Side-chain replacements in a nanobody designed against a UPF0033 domain protein

The target was a small UPF0033 domain-containing protein from Thermodesulfobacteriota.

Target sequence: MKRIDARGLSCPQPVVLTQKELKEKFNVLEVIVDNEVSKENILRLVKRNGMNAALRKEGDDIVITIEK

Starting nanobody sequence: EVQLLESGGGLVQAGDSLRLSCAASGRTISTYAVGWFRQAPGKEREFVAAISGRSGSTYYADSVKGRFTISRDNAKNTVYLQMNSLKPEDTAIYYCAADRIYVEDSPMKEEDVDYWGQGTQVTVSS

Co-folded model of the target and the binder:
Amino acid sequence: MKRIDARGLSCPQPVVLTQKELKEKFNVLEVIVDNEVSKENILRLVKRNGMNAALRKEGDDIVITIEK
Amino acid sequence: EVQLLESGGGLVQAGDSLRLSCAASGRTISTYAVGWFRQAPGKEREFVAAISGRSGSTYYADSVKGRFTISRDNAKNTVYLQMNSLKPEDTAIYYCAADRIYVEDSPMKEEDVDYWGQGTQVTVSS
Repeated sequence: MKRIDARGLSCPQPVVLTQKELKEKFNVLEVIVDNEVSKENILRLVKRNGMNAALRKEGDDIVITIEK
Repeated sequence: EVQLLESGGGLVQAGDSLRLSCAASGRTISTYAVGWFRQAPGKEREFVAAISGRSGSTYYADSVKGRFTISRDNAKNTVYLQMNSLKPEDTAIYYCAADRIYVEDSPMKEEDVDYWGQGTQVTVSS
């Protein structure tokens, strides 16, 4: 499992970091974001790549779990 | 592509149990969220239950909570809906649904469903 903590990062950094890791080999990728814009942009990226994602809340944060 | 095939529907009496199966073909659905929806005559299709692919977390509509159990057998590429203590109000066509992107601990959104089954009829007589 690989994890990206993208909290506190300005747009477009959360998406850029996620896209970089999607090009690598992984079983499960977790991305932590703290805002809806980053969440929505990452979900669009996941869908474009034909991957699956589950979302859960952890306090005010959103954890996006991505699988191929 | 994924094809979903529901089975296990039928005619039962109030208080009976019934188990629905949703078998997937075309590819594995182990990482998809899978849900059940139902549509009673003259009503809109409504959410019943969902199970997350990754965590196996489950969520139920209030009307079925405590009576229905959703489960997953990834070795058989199949999701089940165990329906206990059935009521006439549970009479409907039950549809299996698979979704690539799912918000855990919430109802599956009909507009976000990627694949639908054809439905199986459940009829509960009094």

The site comprised a helix (K39, L43, V46, K47), a loop (G50, M51), the strand from N52 to K57, and nearby I62, E67 and K68. Both chains were numbered sequentially, without an antibody numbering scheme. All structures and changes in binding were computed, and none was measured in the laboratory. Each design was made from the running best and compared with it, and every replacement was in the nanobody.

Design 1 carried Y32->F in CDR1. The starting nanobody had no reliable placement on the target, so Y32 had no assignable contacts. The design ranked far better and became the running best. The complex was now well defined, with F32 against target N52. Losing the hydroxyl may have eased packing there, although this one contact hardly explained so large an effect.

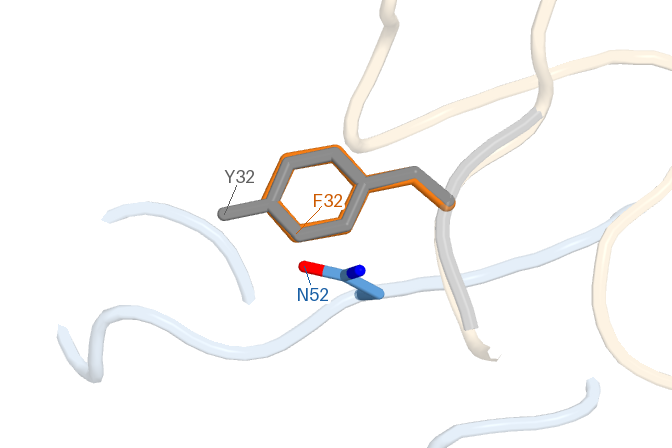
Y32->F beside target N52, with the old side chain in gray, the new one in orange and target residues in blue. Here and below, any dashes link polar atoms that lie close in one sampled model; the discussion ignores those that don't recur across predictions.

Design 2 combined R27->P + Y102->A + V103->Y. In CDR1, R27 had grazed target G50 and K68. In CDR3, Y102 had formed backbone hydrogen bonds with target A53 and L55, and V103 had rested on L55. The combination was predicted to be severely damaging. No dependable binding mode remained, and the loss could not be traced to one replacement.

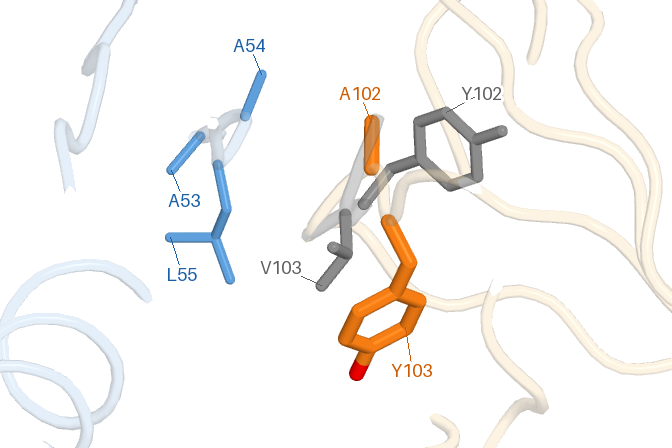
Y102->A and V103->Y with target A53, A54 and L55.

Design 3 introduced T31->E + R54->S + I101->W. T31 had hydrogen bonded to target N52 and the K68 backbone and touched E67. R54, in CDR2, had contacted target V28 and formed a salt bridge with E67, while I101 had lain against L43 and K47. This design ranked far worse, and its placement was uncertain. Removing a positive charge and adding a negative one near E67 was plausibly unfavorable, and tryptophan may also have crowded the helix.

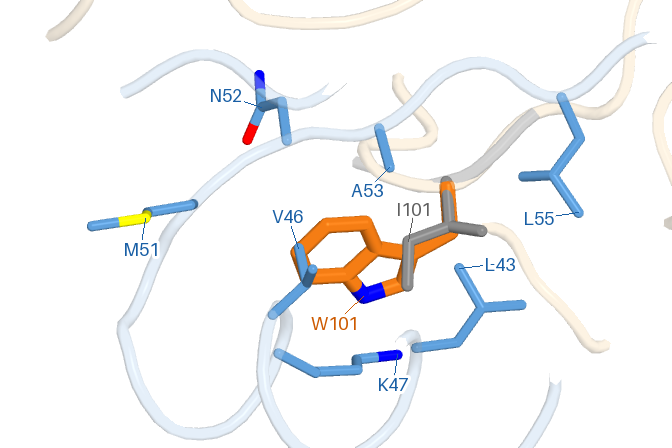
I101->W, laid onto the earlier design's pose, with target L43, V46, K47 and nearby strand residues.

Design 4 tested T31->F + R100->T + I101->V. Alongside the T31 and I101 contacts just described, R100 had hydrogen bonded to the target G50 backbone, touched G50 and N52, and paired backbone to backbone with A53. A far worse ranking followed, with no convincing complex. The set removed polar groups near N52 and shortened the side chain facing the helix, and either might have contributed.

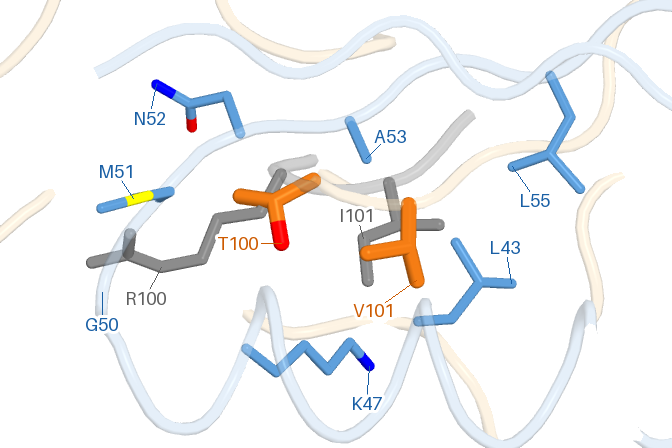
R100->T and I101->V with target L43, K47 and G50 to A53.

Design 5 made the replacement V103->W, where valine had touched only target L55. It was predicted to be strongly advantageous and became the running best. W103 spread across target L55, R56, K57 and I62, suggesting that its broad ring covered nonpolar surface beyond the reach of valine. Elsewhere, nanobody R27 gained a hydrogen bond to target N52, R54 reached T65 and I101 reached V46, while R100 lost its bond to the G50 backbone.

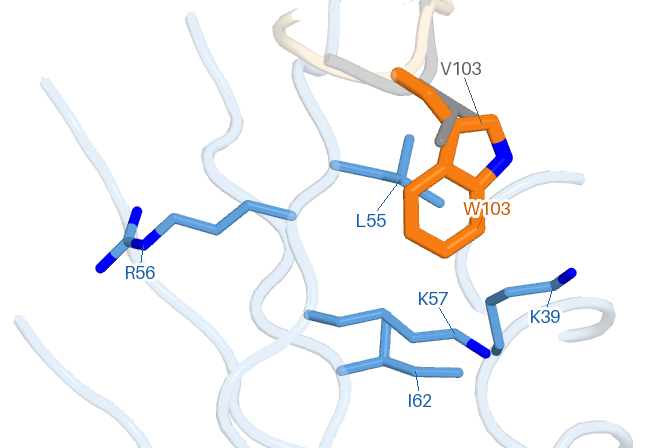
V103->W with target K39, L55, R56, K57 and I62.

Design 6 combined R54->S + Y102->W + E104->R. R54 had held the salt bridge to target E67 and touched V28, A54 and T65. Y102 and E104 had both paired with the target strand and rested on A54, with E104 also meeting R56. The design ranked far worse and could not be placed reliably. Possible causes included the missing salt bridge, the larger ring at 102 and a new positive charge beside target R56.

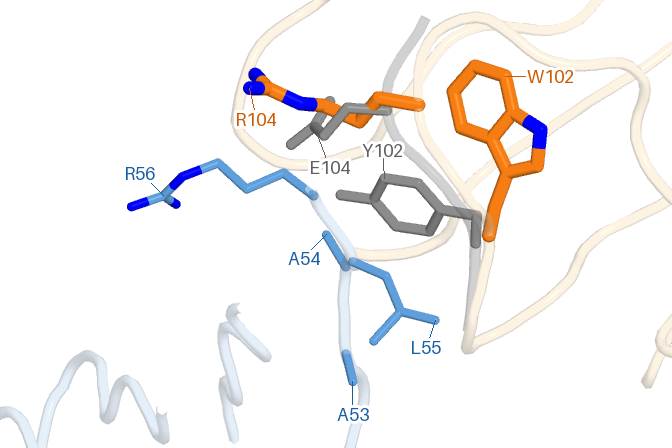
Y102->W and E104->R with target A53 to R56.

Design 7 carried R27->M + R100->Y + Y102->F. R27 had hydrogen bonded to target N52, R100 had engaged M51, N52 and A53, and Y102 had lain along A53 to L55. Together the replacements were predicted to be highly damaging. F102 kept the tyrosine's contacts, but M27 made no lasting contact and Y100 lacked the bond to the M51 backbone. T31 also lost a hydrogen bond to N52 and its contact with E67, and I101 traded V46 for A53. The thinner polar network around target N52 was a likely cause.

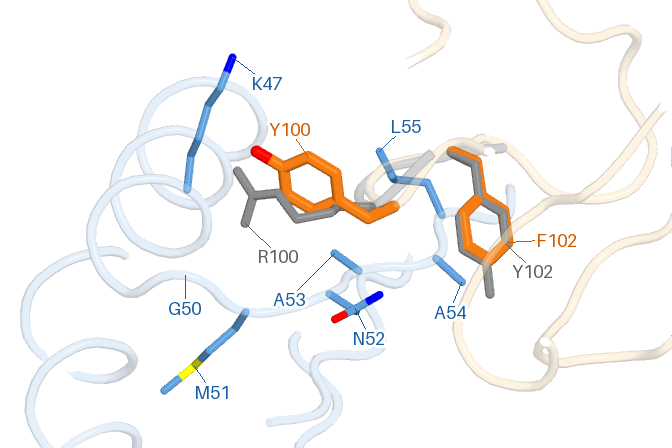
R100->Y and Y102->F with target K47 and G50 to L55.

Design 8 tested R27->Y alone, at the arginine that had hydrogen bonded to target N52. It ranked worse. Y27 only brushed target G50, and E104 lost contact with R56, although R100 regained its bond to G50. The rigid ring probably could not present a donor to N52 as the long, flexible arginine had.

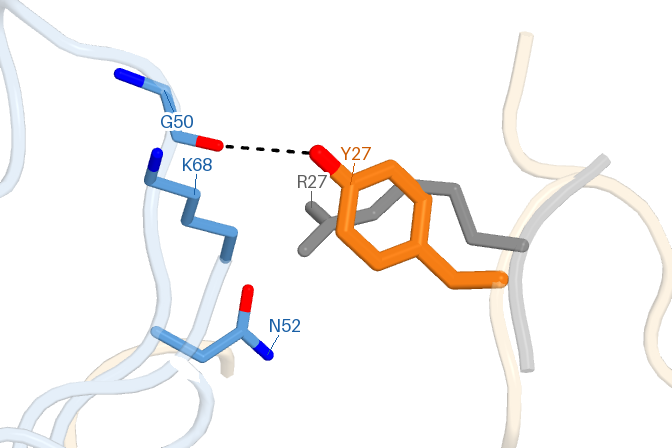
R27->Y with target G50, N52 and K68.

Design 9 introduced Y102->L. The tyrosine had covered target A54 while its backbone bonded to A53 and L55. Leucine was predicted to be severely damaging, leaving no well-defined complex. Because leucine can form the same backbone bonds, the result suggested that a flat ring helped to seat this stretch of CDR3.

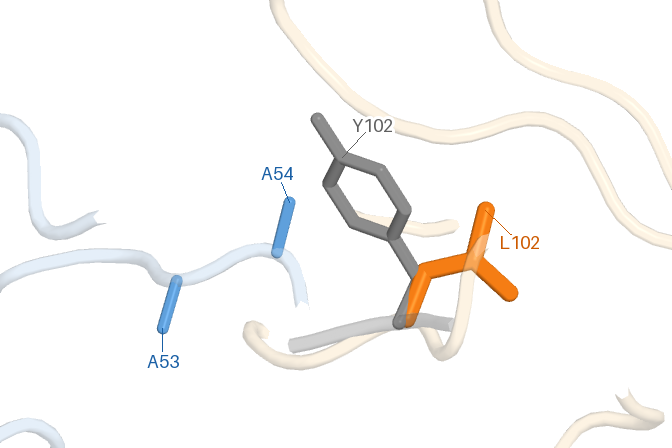
Y102->L with target A53 and A54.

Design 10 made the replacement Y102->W at the same position over target A54. It ranked far worse, again without a trustworthy placement. Aromatic character was evidently insufficient, and the fused rings may have been too bulky to preserve the strand pairing.

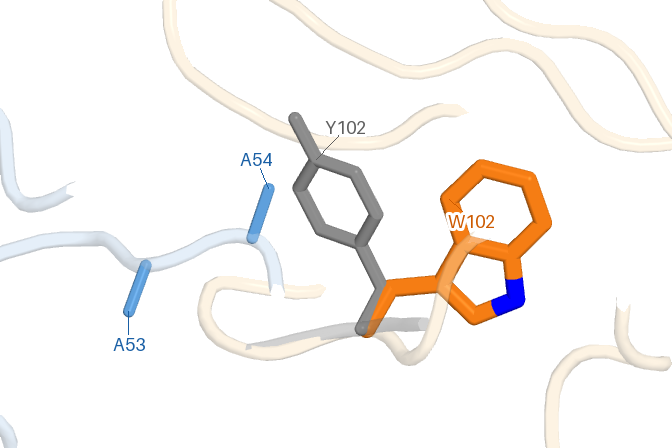
Y102->W with target A53 and A54.

Design 11 carried E104->Y. The glutamate had touched target A54 and R56 and shared a backbone hydrogen bond with L55. The ranking was far worse, yet Y104 retained all of these contacts. Loss of negative charge near R56 was a possible factor, but the contacts did not explain the result.

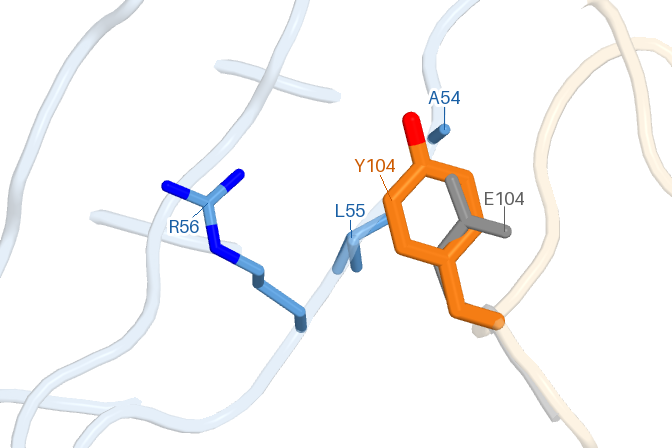
E104->Y with target A54, L55 and R56.

Design 12 tested T31->N. The threonine had hydrogen bonded to target N52 through its backbone and side chain, and had rested against N52 and E67. The replacement was predicted to be tolerated, ranking about the same, and was not carried forward. N31 preserved these interactions and added a bond to the K68 backbone, so a second small polar residue appeared able to serve here.

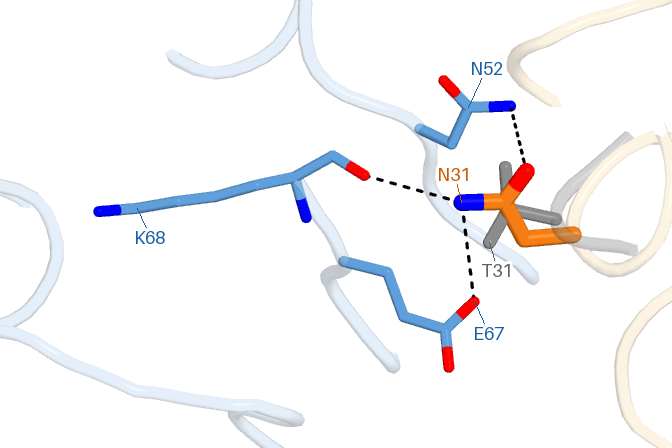
T31->N with target N52, E67 and K68.

Design 13 introduced I101->G, where isoleucine had sat against L43, V46 and K47 of the target helix. It ranked far worse, and no credible binding mode was found. Glycine probably both uncovered this nonpolar patch and loosened CDR3 between two strand-pairing residues.

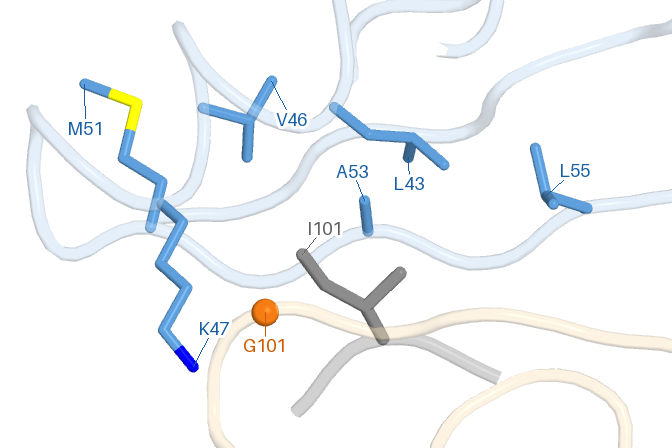
I101->G with target L43, V46, K47, M51, A53 and L55.

Design 14 combined S52->K + Y102->F + E104->Y. Nanobody S52, in CDR2, had made no persistent target contact, while Y102 and E104 had paired with the target strand and touched A54, with E104 also reaching R56. The design ranked better and became the running best, with all three replacements retained. K52 likewise stayed off the target, F102 and Y104 maintained the pairing and the contacts with A54, and those with target R56 (from 104) and T65 (from R54) were lost. The contacts did not account for the gain. Since E104->Y alone had been damaging, its effect seemed to depend on the accompanying replacements.

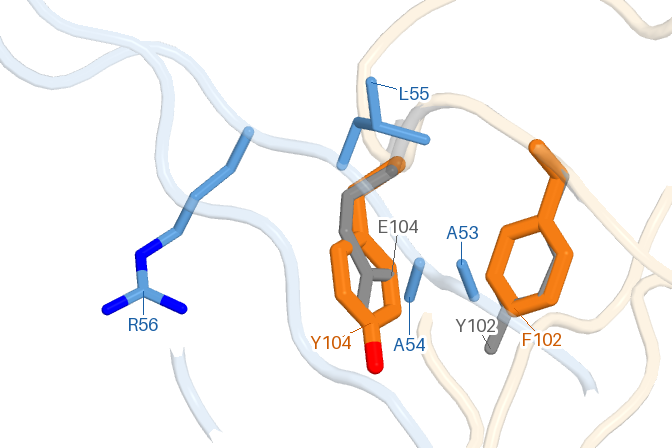
Y102->F and E104->Y with target A53 to R56.

Design 15 carried T31->K + F32->Y + I101->M. T31 had hydrogen bonded to target N52, F32 had by then only grazed it, and I101 had contacted L43 and K47. The set was predicted to be strongly damaging. K31 bonded to the target K68 backbone, but both K31 and R27 lacked hydrogen bonds to N52. Y32 still skimmed N52, and M101 kept the helix contacts and added V46. Disruption around N52 was a plausible cause, though no replacement was isolated.

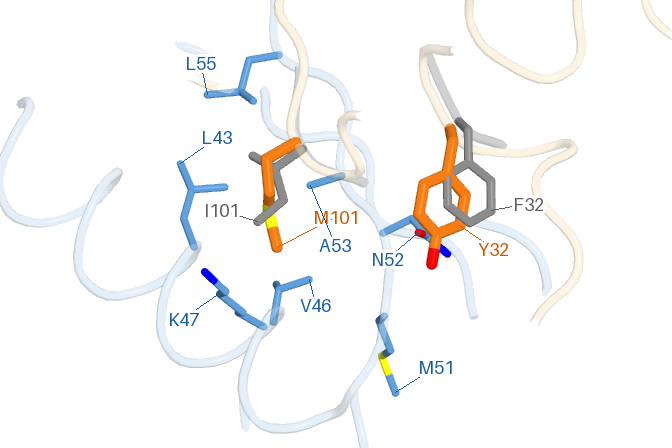
I101->M and F32->Y with target L43, V46, K47 and N52.

Design 16 made the reversion F102->Y, at the ring lying over target A54. Its ranking was essentially unchanged, and F102 was kept. Y102 made the same contacts, while F32 took over from T31 in packing against target N52. The hydroxyl at 102 thus seemed unimportant. This design differed from design 11 only by S52->K, which implied that the lysine helped when Y104 was present, presumably indirectly.

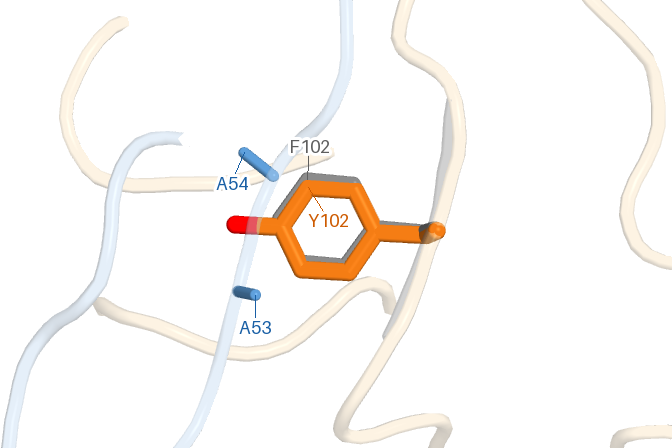
F102->Y with target A53 and A54.

Design 17 tested W103->T, where tryptophan had spanned target L55, R56, K57 and I62. It ranked far worse. T103 scarcely reached L55, and T31 lost packing against N52. New contacts from R100 to target G50 and from I101 to A53 apparently could not make up for the surface left uncovered.

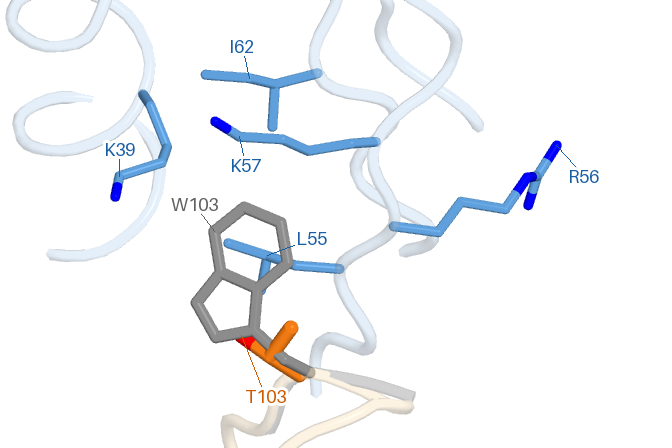
W103->T with target K39, L55, R56, K57 and I62.

Design 18 introduced W103->V over the same target patch. The replacement was predicted to be damaging, though less so than threonine. V103 made only marginal contact with L55, and R100 gained contact with G50. Valine and threonine are similar in size, so the comparison suggested that this position benefited from both bulk and nonpolar character.

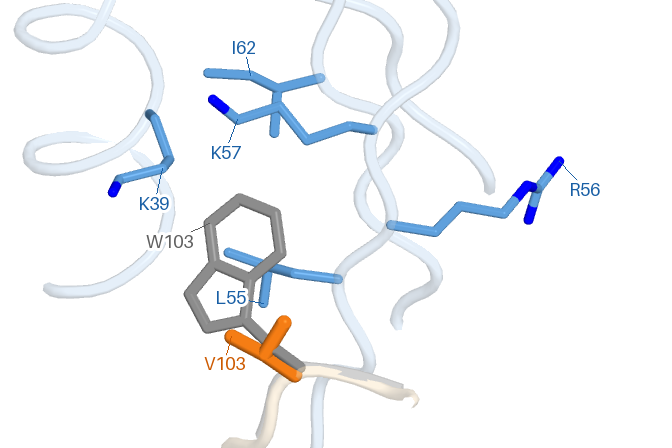
W103->V with target K39, L55, R56, K57 and I62.

The overall best was design 14, which carried Y32->F + S52->K + Y102->F + V103->W + E104->Y. It ranked far better than the start and had a confidently predicted interface.

Final nanobody sequence: EVQLLESGGGLVQAGDSLRLSCAASGRTISTFAVGWFRQAPGKEREFVAAIKGRSGSTYYADSVKGRFTISRDNAKNTVYLQMNSLKPEDTAIYYCAADRIFWYDSPMKEEDVDYWGQGTQVTVSS

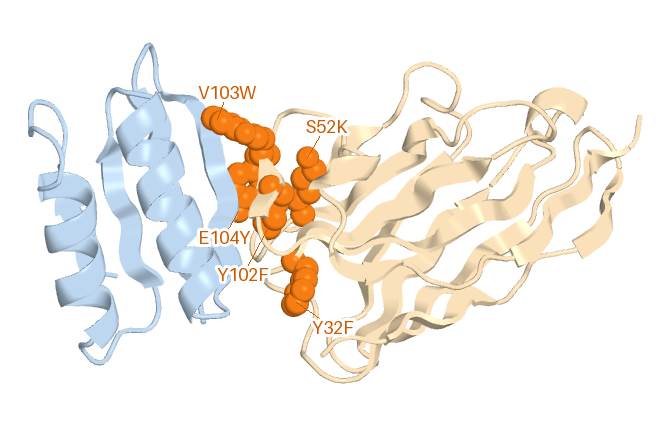
The whole final complex, with the target in pale blue, the nanobody in pale orange and side chains differing from the start as orange spheres.

Overall, the predictions favored a CDR3 whose backbone at 100, 102 and 104 paired with target A53 and L55. Along this stretch they favored isoleucine at 101 against the helix residues L43 and K47, phenylalanine or tyrosine at 102 over A54, and tryptophan at 103 across L55 to K57 and I62. Around target N52 they favored nanobody F32 and hydrogen bonding from R27 and a small polar residue at 31. The best design also kept R100 bonded to the target M51 backbone and R54 in a salt bridge with E67, although neither arginine was replaced alone. The predictions disfavored glycine at 101, leucine or tryptophan at 102, small side chains at 103, tyrosine at 27, and tyrosine at 104 without nanobody K52.